Student: One lysine in a loop of the target is hemmed in by the binder's tryptophan, valine and aspartate, so I'll get my bearings from it. The target is the periplasmic component of a mercuric transport protein from Bacteroidota, and the binder is a nanobody.

Target sequence: MKFRTLVLLATLFLGTLNLLAQGKTEKFKVYGNCGMCENRIEKAAKSIDGVSMADWDKSTEMLEVSFNSGKTNVDAIQRAIVKVGHDTKKYKADDKTYEGLPGCCKYERPEE

Starting nanobody: QVQLVESGGGLVQAGGSLRLSCAASRSVSRIRVMGWYRQAPGKQRELVADITSDGDTYYADSVKGRFTIARDNAKNTAYLQMNSLKPEDTAVYYCNAVIWSRRPIELWGQGTQVTVSS

The two are predicted to dock like this:
Amino acid sequence: MKFRTLVLLATLFLGTLNLLAQGKTEKFKVYGNCGMCENRIEKAAKSIDGVSMADWDKSTEMLEVSFNSGKTNVDAIQRAIVKVGHDTKKYKADDKTYEGLPGCCKYERPEE
Amino acid sequence: QVQLVESGGGLVQAGGSLRLSCAASRSVSRIRVMGWYRQAPGKQRELVADITSDGDTYYADSVKGRFTIARDNAKNTAYLQMNSLKPEDTAVYYCNAVIWSRRPIELWGQGTQVTVSS
């Protein structure tokens, strides 16, 4: 194989690897009630470097996120969301932060 | 004072297996999540696997099909079976536990070295 051919193949491999290492879409539950919750949850998720889309559905309580897997992950995104007062299935927000939410955002918290 | 006690790390050749254990040092009601994070030199700590008290599991893509997590809720103990180990699995592995209480508590083990030689 000629040098010029090897360079082209290496370039294709690098491009392919970058595409495979980027872009994931995941869904997970985030507790909340209303449109103010939606904005708060989505803003917290989007504040994480590497998140390109966050869409929380109040009827299902499911957050759909798209992110660069080389920069962040679902664990980091969940941890950012609990810091603004919304529980997930794994992590509990601090009670003080939860109690500071607007009244419409105060959902029934999950049991241990 | 609750501590996480880790065991099972060490040196192993590629293709080998290790089993990590992590136990709470005292009886603690309702540990919600137990799992492992790992940190390789020059990299951020990453979640490897965890399991909730009701049995939901998560695995990082890099370990799916090779690692298996299990827990014994009565003993507050989790186990990570690591099969088909690769040099890329070399890291310090930290046990983690999440306890739901009025003030949420997250506990971390001191870490155990796993080294996979080629």

Tutor: That is the target's Lys90, counting sequentially along each chain rather than by an antibody scheme. The site runs along its loop, Thr88 to Asp94, and includes the target's Lys24, the helical Asp75, Arg79 and Asp95, and the tail from Pro110 to Glu112. Every structure and effect on binding here is a computed estimate, presumably reasonable but never measured.

Student: Is the target predicted to be bound less tightly after p.Trp100Gln in the binder's CDR3?

Tutor: Yes, far less tightly. Trp100 hydrogen-bonds to the target's Lys90 backbone and lies against Lys90, Tyr91, Lys92 and the tail. With glutamine, no reliable complex emerges. It can donate a hydrogen bond too, but probably cannot replace that broad ring surface.

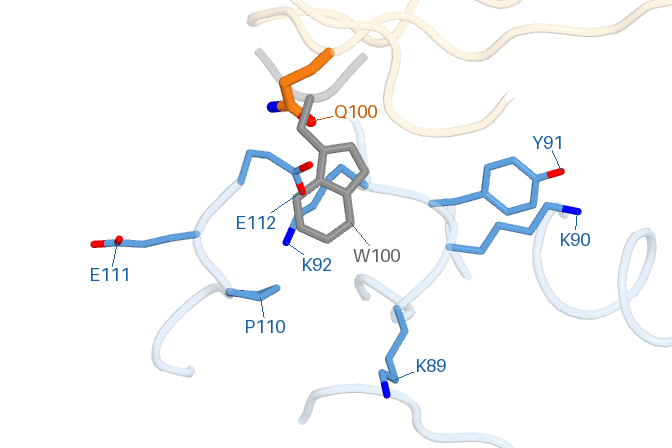
The p.Trp100Gln mutation by the target's Lys90, Tyr91, Lys92 and tail, with the old side chain gray, the new one orange and target residues blue. Here and below, any dashes link polar atoms that lie close in one sampled model; the discussion ignores those that don't recur across predictions.

Student: Where does p.Val98Thr, also in CDR3, land relative to the baseline, our best design so far?

Tutor: Below it, in the predictions. Val98 rests against the target's Tyr91, which threonine only grazes, and the binder's framework Tyr37 stops packing against the target's Asp75. The two side chains are similar in size, so trading a methyl for a hydroxyl seems to spoil a nonpolar contact.

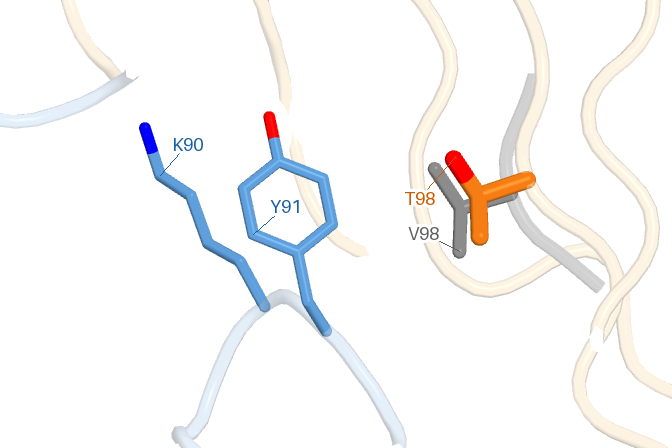
The p.Val98Thr mutation beside the target's Lys90 and Tyr91.

Student: True or false: p.Pro104Val makes the nanobody a weaker predicted binder.

Tutor: True, it becomes weaker. Pro104 in CDR3 sits against the target's Lys92 and Asp94, while the valine mutant has no dependable placement. Valine is nonpolar as well, but lacks the ring that restrains the backbone and may shape this loop.

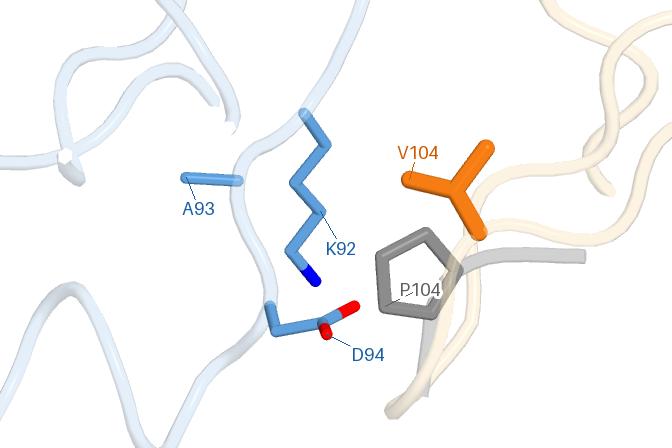
The p.Pro104Val mutation near the target's Lys92, Ala93 and Asp94.

Student: Does p.Val98Thr/p.Arg103Ser improve binding, or is it a liability?

Tutor: It's a predicted liability. Originally Val98 meets the target's Tyr91, and Arg103 in CDR3 just brushes Asp94; the mutant's position on the target is uncertain. Threonine is already unfavorable alone, so this says little about serine.

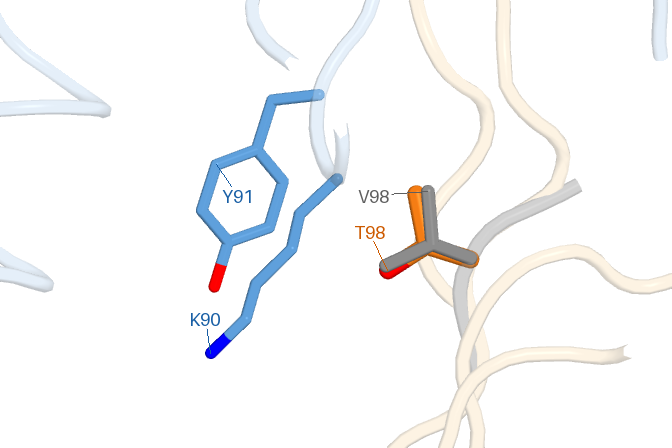
The p.Val98Thr mutation laid onto the baseline pose, with the target's Lys90 and Tyr91.

Student: What does p.Asp56Phe, in CDR2, do to affinity?

Tutor: It lowers the predicted affinity sharply. Asp56 forms a salt bridge with the target's Lys89, and the mutant yields no trustworthy pose. Phenylalanine cannot pair with that charge, and in these surroundings its ring apparently fails to compensate.

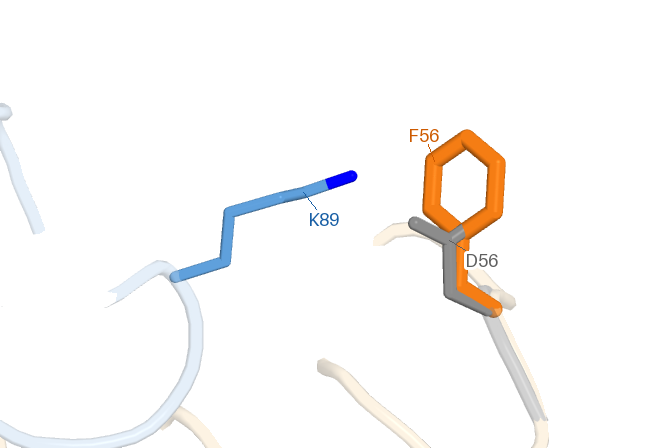
The p.Asp56Phe mutation laid onto the baseline pose, next to the target's Lys89.

Student: Does p.Arg103Leu/p.Pro104Tyr render the binder less effective?

Tutor: Yes, it is modelled as less effective. Leu103 skims the target's Asp94, much as arginine does. Tyr104 trades proline's packing on Lys92 and Asp94 for contact with Tyr91, a hydrogen bond to Arg79 and a backbone hydrogen bond with Asp94. However, the binder's Trp100 loses its bond to the Lys90 backbone, and Tyr37 its packing against Asp75. The new contacts may come at the expense of better ones.

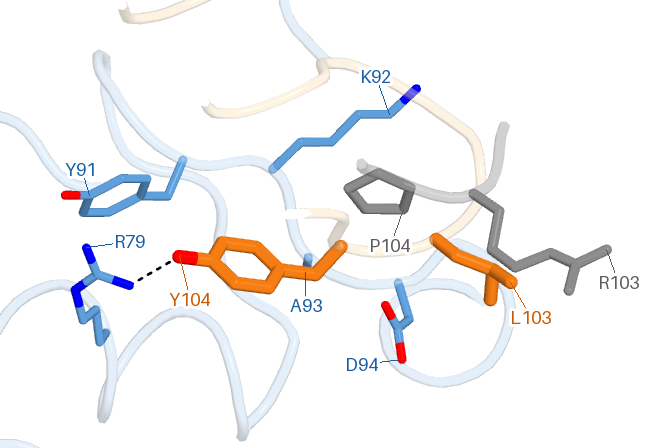
The p.Arg103Leu/p.Pro104Tyr mutations with the target's Arg79 and Tyr91 to Asp94.

Student: Will the target be held less tightly after p.Trp100Phe?

Tutor: Yes, much less tightly, according to the prediction. Tryptophan bridges the target's Lys90 loop and tail, whereas the phenylalanine mutant cannot be placed with confidence. Its ring is smaller and has no NH to offer the Lys90 backbone, so being aromatic appears insufficient.

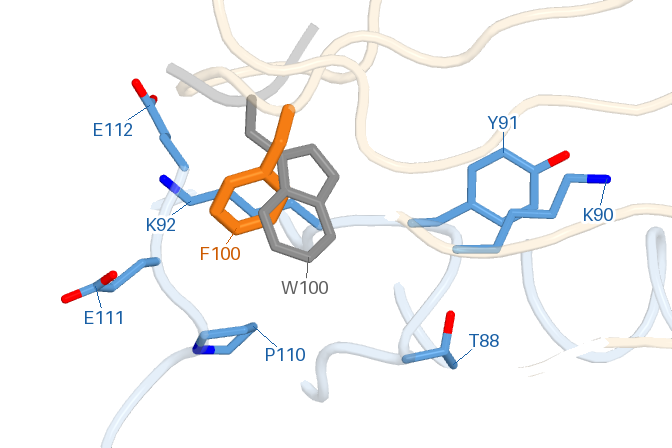
The p.Trp100Phe mutation among the target's Lys90, Tyr91, Lys92 and Pro110 to Glu112.

Student: Where does p.Pro104Gly stand against the baseline?

Tutor: Its computed binding falls below it. Glycine has no side chain to replace proline's contact with the target's Lys92 and Asp94, and no clear binding arrangement appears. It also frees the backbone, which fits the idea that proline helps hold CDR3 in shape.

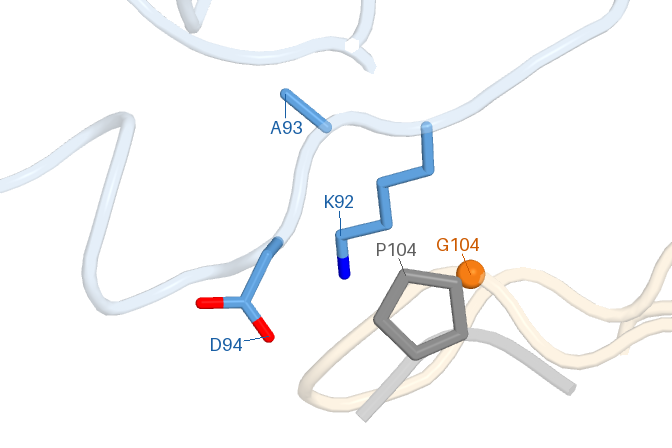
The p.Pro104Gly mutation facing the target's Lys92, Ala93 and Asp94.

Student: True or false: p.Val98Leu weakens binding.

Tutor: False, the nanobody becomes a stronger predicted binder. Valine packs against the target's Tyr91; leucine keeps that contact and also reaches Lys90. A lysine's stem is hydrocarbon, so a slightly longer nonpolar side chain plausibly fills the space between them better. This mutant becomes the baseline.

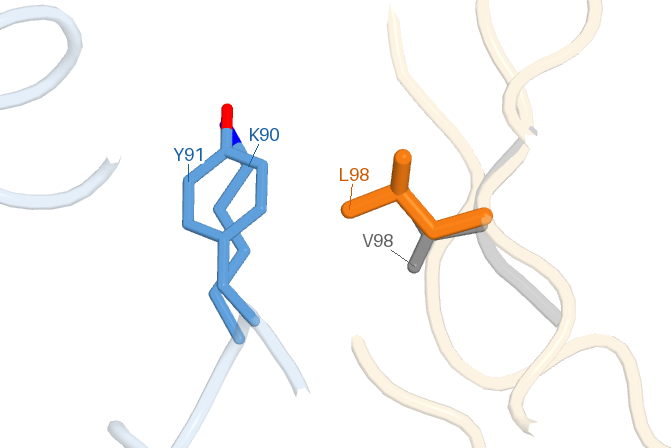
The p.Val98Leu mutation alongside the target's Lys90 and Tyr91.

Student: Is p.Val33Ala/p.Arg103Trp an improvement or a liability?

Tutor: A liability for modelled binding. In CDR1, Ala33 still touches the target's Lys90 as valine does, while Trp103 presses against Asp94, which arginine hardly reaches. The contacts don't explain the decline. Alanine may cover the lysine less well, but neither mutation is isolated.

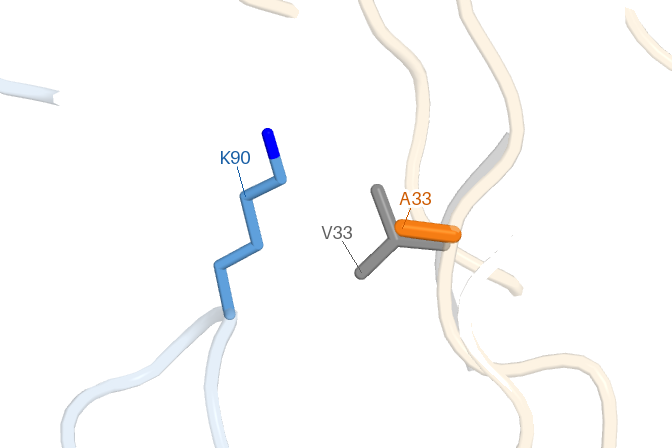
The p.Val33Ala mutation against the target's Lys90.

Student: What does p.Arg30Lys/p.Arg32Tyr, both in CDR1, do to affinity?

Tutor: Predicted affinity drops steeply. In the current baseline, Arg30 packs against the target's Glu112 and forms a salt bridge with it, while Arg32 hydrogen-bonds to the Lys89 backbone. The mutant has no convincing pose. Lysine keeps the charge at position 30, but tyrosine gives up both charge and flexibility at 32, which could be the greater disturbance.

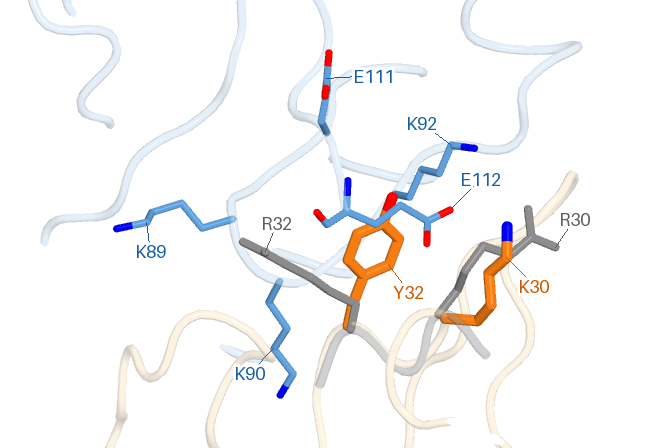
The p.Arg30Lys/p.Arg32Tyr mutations laid onto the baseline pose, near the target's Lys89, Glu111 and Glu112.

Student: Does p.Leu98Glu/p.Arg102Tyr make the binder less effective?

Tutor: Yes, far less effective in the prediction. Leu98 nestles against the target's Lys90 and Tyr91. Arg102 in CDR3 now meets Asp95 through packing, a salt bridge and a hydrogen bond between backbones. The mutant's placement is unresolved. Burying glutamate in a nonpolar contact is probably costly, even near a lysine, though tyrosine may share the blame.

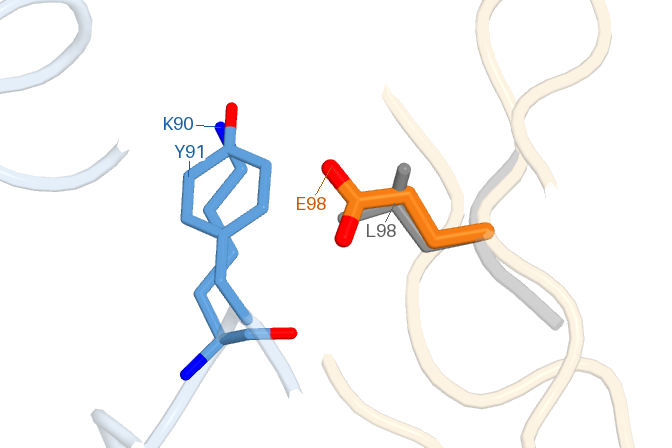
The p.Leu98Glu mutation laid onto the baseline pose, between the target's Lys90 and Tyr91.

Student: Is the target bound less tightly after p.Asp56Trp/p.Trp100Lys?

Tutor: Yes, it is expected to be bound far less tightly. The mutations remove both Asp56's salt bridge to the target's Lys89 and the ring spanning Lys90 and the tail, and no credible complex results. Lys100 also brings positive charge near the target's Lys90 and Lys92. The earlier replacements of Trp100 suggest its loss could suffice, so Trp56 cannot be judged separately.

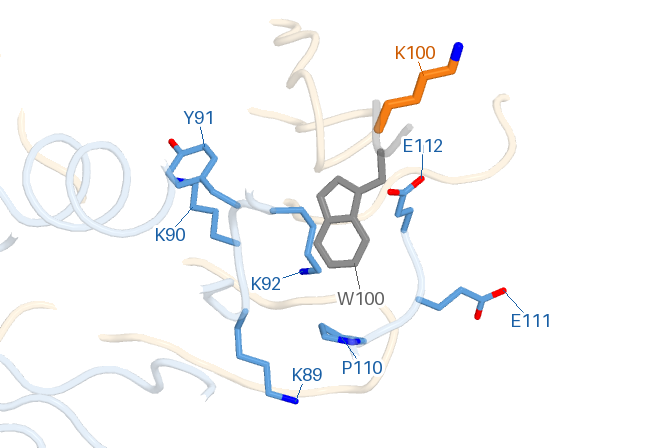
The p.Trp100Lys mutation amid the target's Lys89 to Lys92 and Pro110 to Glu112.

Student: Where does p.Arg30Lys/p.Arg102Lys land?

Tutor: About on par with the baseline in predicted binding, so it is not carried forward. Lys30 only grazes the target's Glu112. Lys102 keeps the packing and backbone hydrogen bond with Asp95. Both salt bridges disappear at little apparent cost, perhaps because water competes for them. That also points to Tyr32 as the likelier trouble in the earlier CDR1 pair.

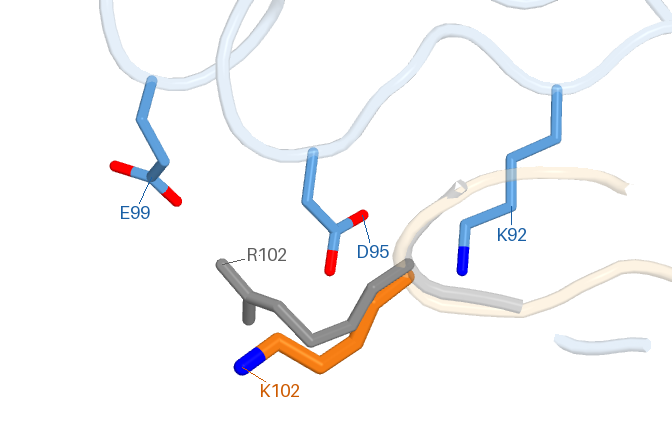
The p.Arg102Lys mutation with the target's Lys92, Asp95 and Glu99.

Student: True or false: p.Thr52Tyr/p.Asp56Phe, both in CDR2, makes it a weaker binder.

Tutor: False, its predicted binding is stronger, and this becomes the baseline. Thr52 scarcely reaches the target's Lys89, but Tyr52 lies against both Lys89 and Lys90. Phe56 swaps the salt bridge for packing on Lys89. Aromatic faces suit lysine's stem and can attract its charge. The gain comes although the binder's Arg32 now sits near the like-charged Lys89, and its framework Leu47 leaves the target's Asp75.

Phe56 alone does badly in the starting design, so it may need Tyr52 or Leu98 for support. Tyr52 is never seen alone, and the credit belongs to the pair.

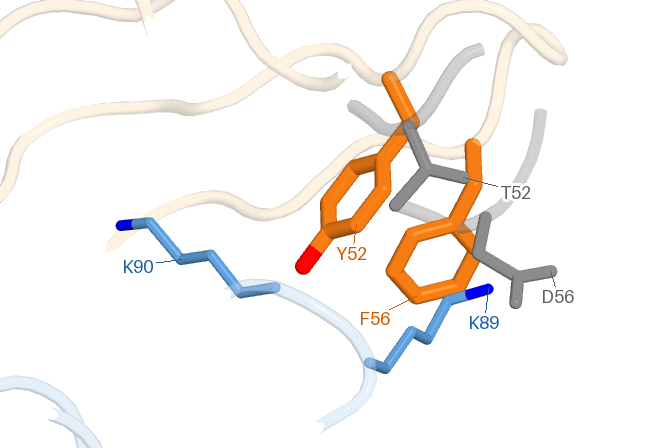
The p.Thr52Tyr/p.Asp56Phe mutations around the target's Lys89 and Lys90.

Student: Does p.Val33Ile/p.Leu98Phe help binding or hurt it?

Tutor: It hurts predicted binding badly. Val33 and Leu98 both touch the target's Lys90, with Leu98 on Tyr91 too, and the mutant finds no well-defined pose. Enlarging both may overcrowd the lysine, though either mutation could be responsible.

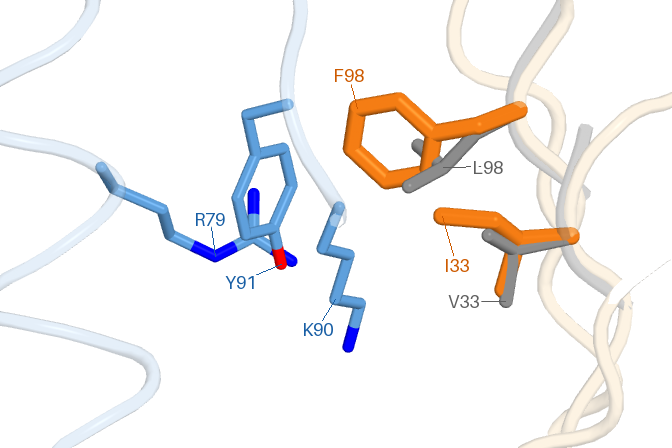
The p.Val33Ile/p.Leu98Phe mutations laid onto the baseline pose, with the target's Arg79, Lys90 and Tyr91.

Student: Which design comes out best overall?

Tutor: The one carrying p.Thr52Tyr/p.Asp56Phe/p.Val98Leu. It is predicted to bind far better than the starting nanobody, with a confidently modelled interface.

Final nanobody: QVQLVESGGGLVQAGGSLRLSCAASRSVSRIRVMGWYRQAPGKQRELVADIYSDGFTYYADSVKGRFTIARDNAKNTAYLQMNSLKPEDTAVYYCNALIWSRRPIELWGQGTQVTVSS

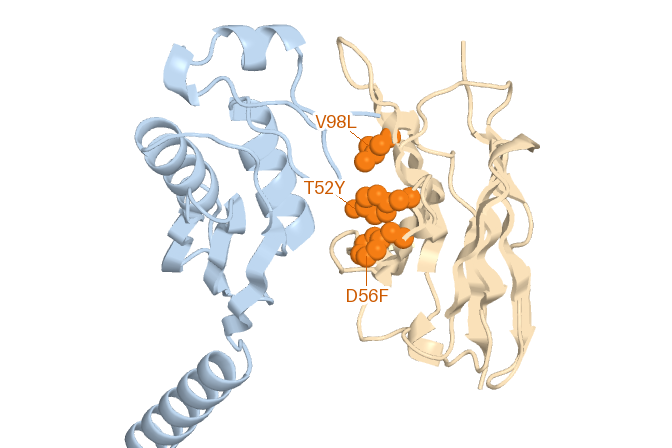
The whole final complex, with the target pale blue, the binder pale orange and side chains that differ from the start as orange spheres.

Student: What does this target want from a binder?

Tutor: The predictions favor close nonpolar and aromatic packing around its Lys89, Lys90 and Tyr91. On the binder, that means tryptophan at 100 to bond with the Lys90 backbone and reach the tail, leucine at 98, and tyrosine at 52 together with phenylalanine at 56. They also favor keeping Pro104, and, on less direct evidence, Val33 and Arg32. Positions 30 and 102 accept lysine or arginine.

Polar contacts surround that core: the binder's Asp50 pairs with the target's Lys90, Asp61 with Lys24 and Glu106 with Arg79, while Tyr37 hydrogen-bonds to Asp75, Arg79, Lys90 and Tyr91. None of those binder positions is varied, so their importance is untested.

The predictions argue against replacing Trp100 or Pro104, putting a polar residue at 98, enlarging 33 and 98 together, or introducing Phe56 without its supporting changes.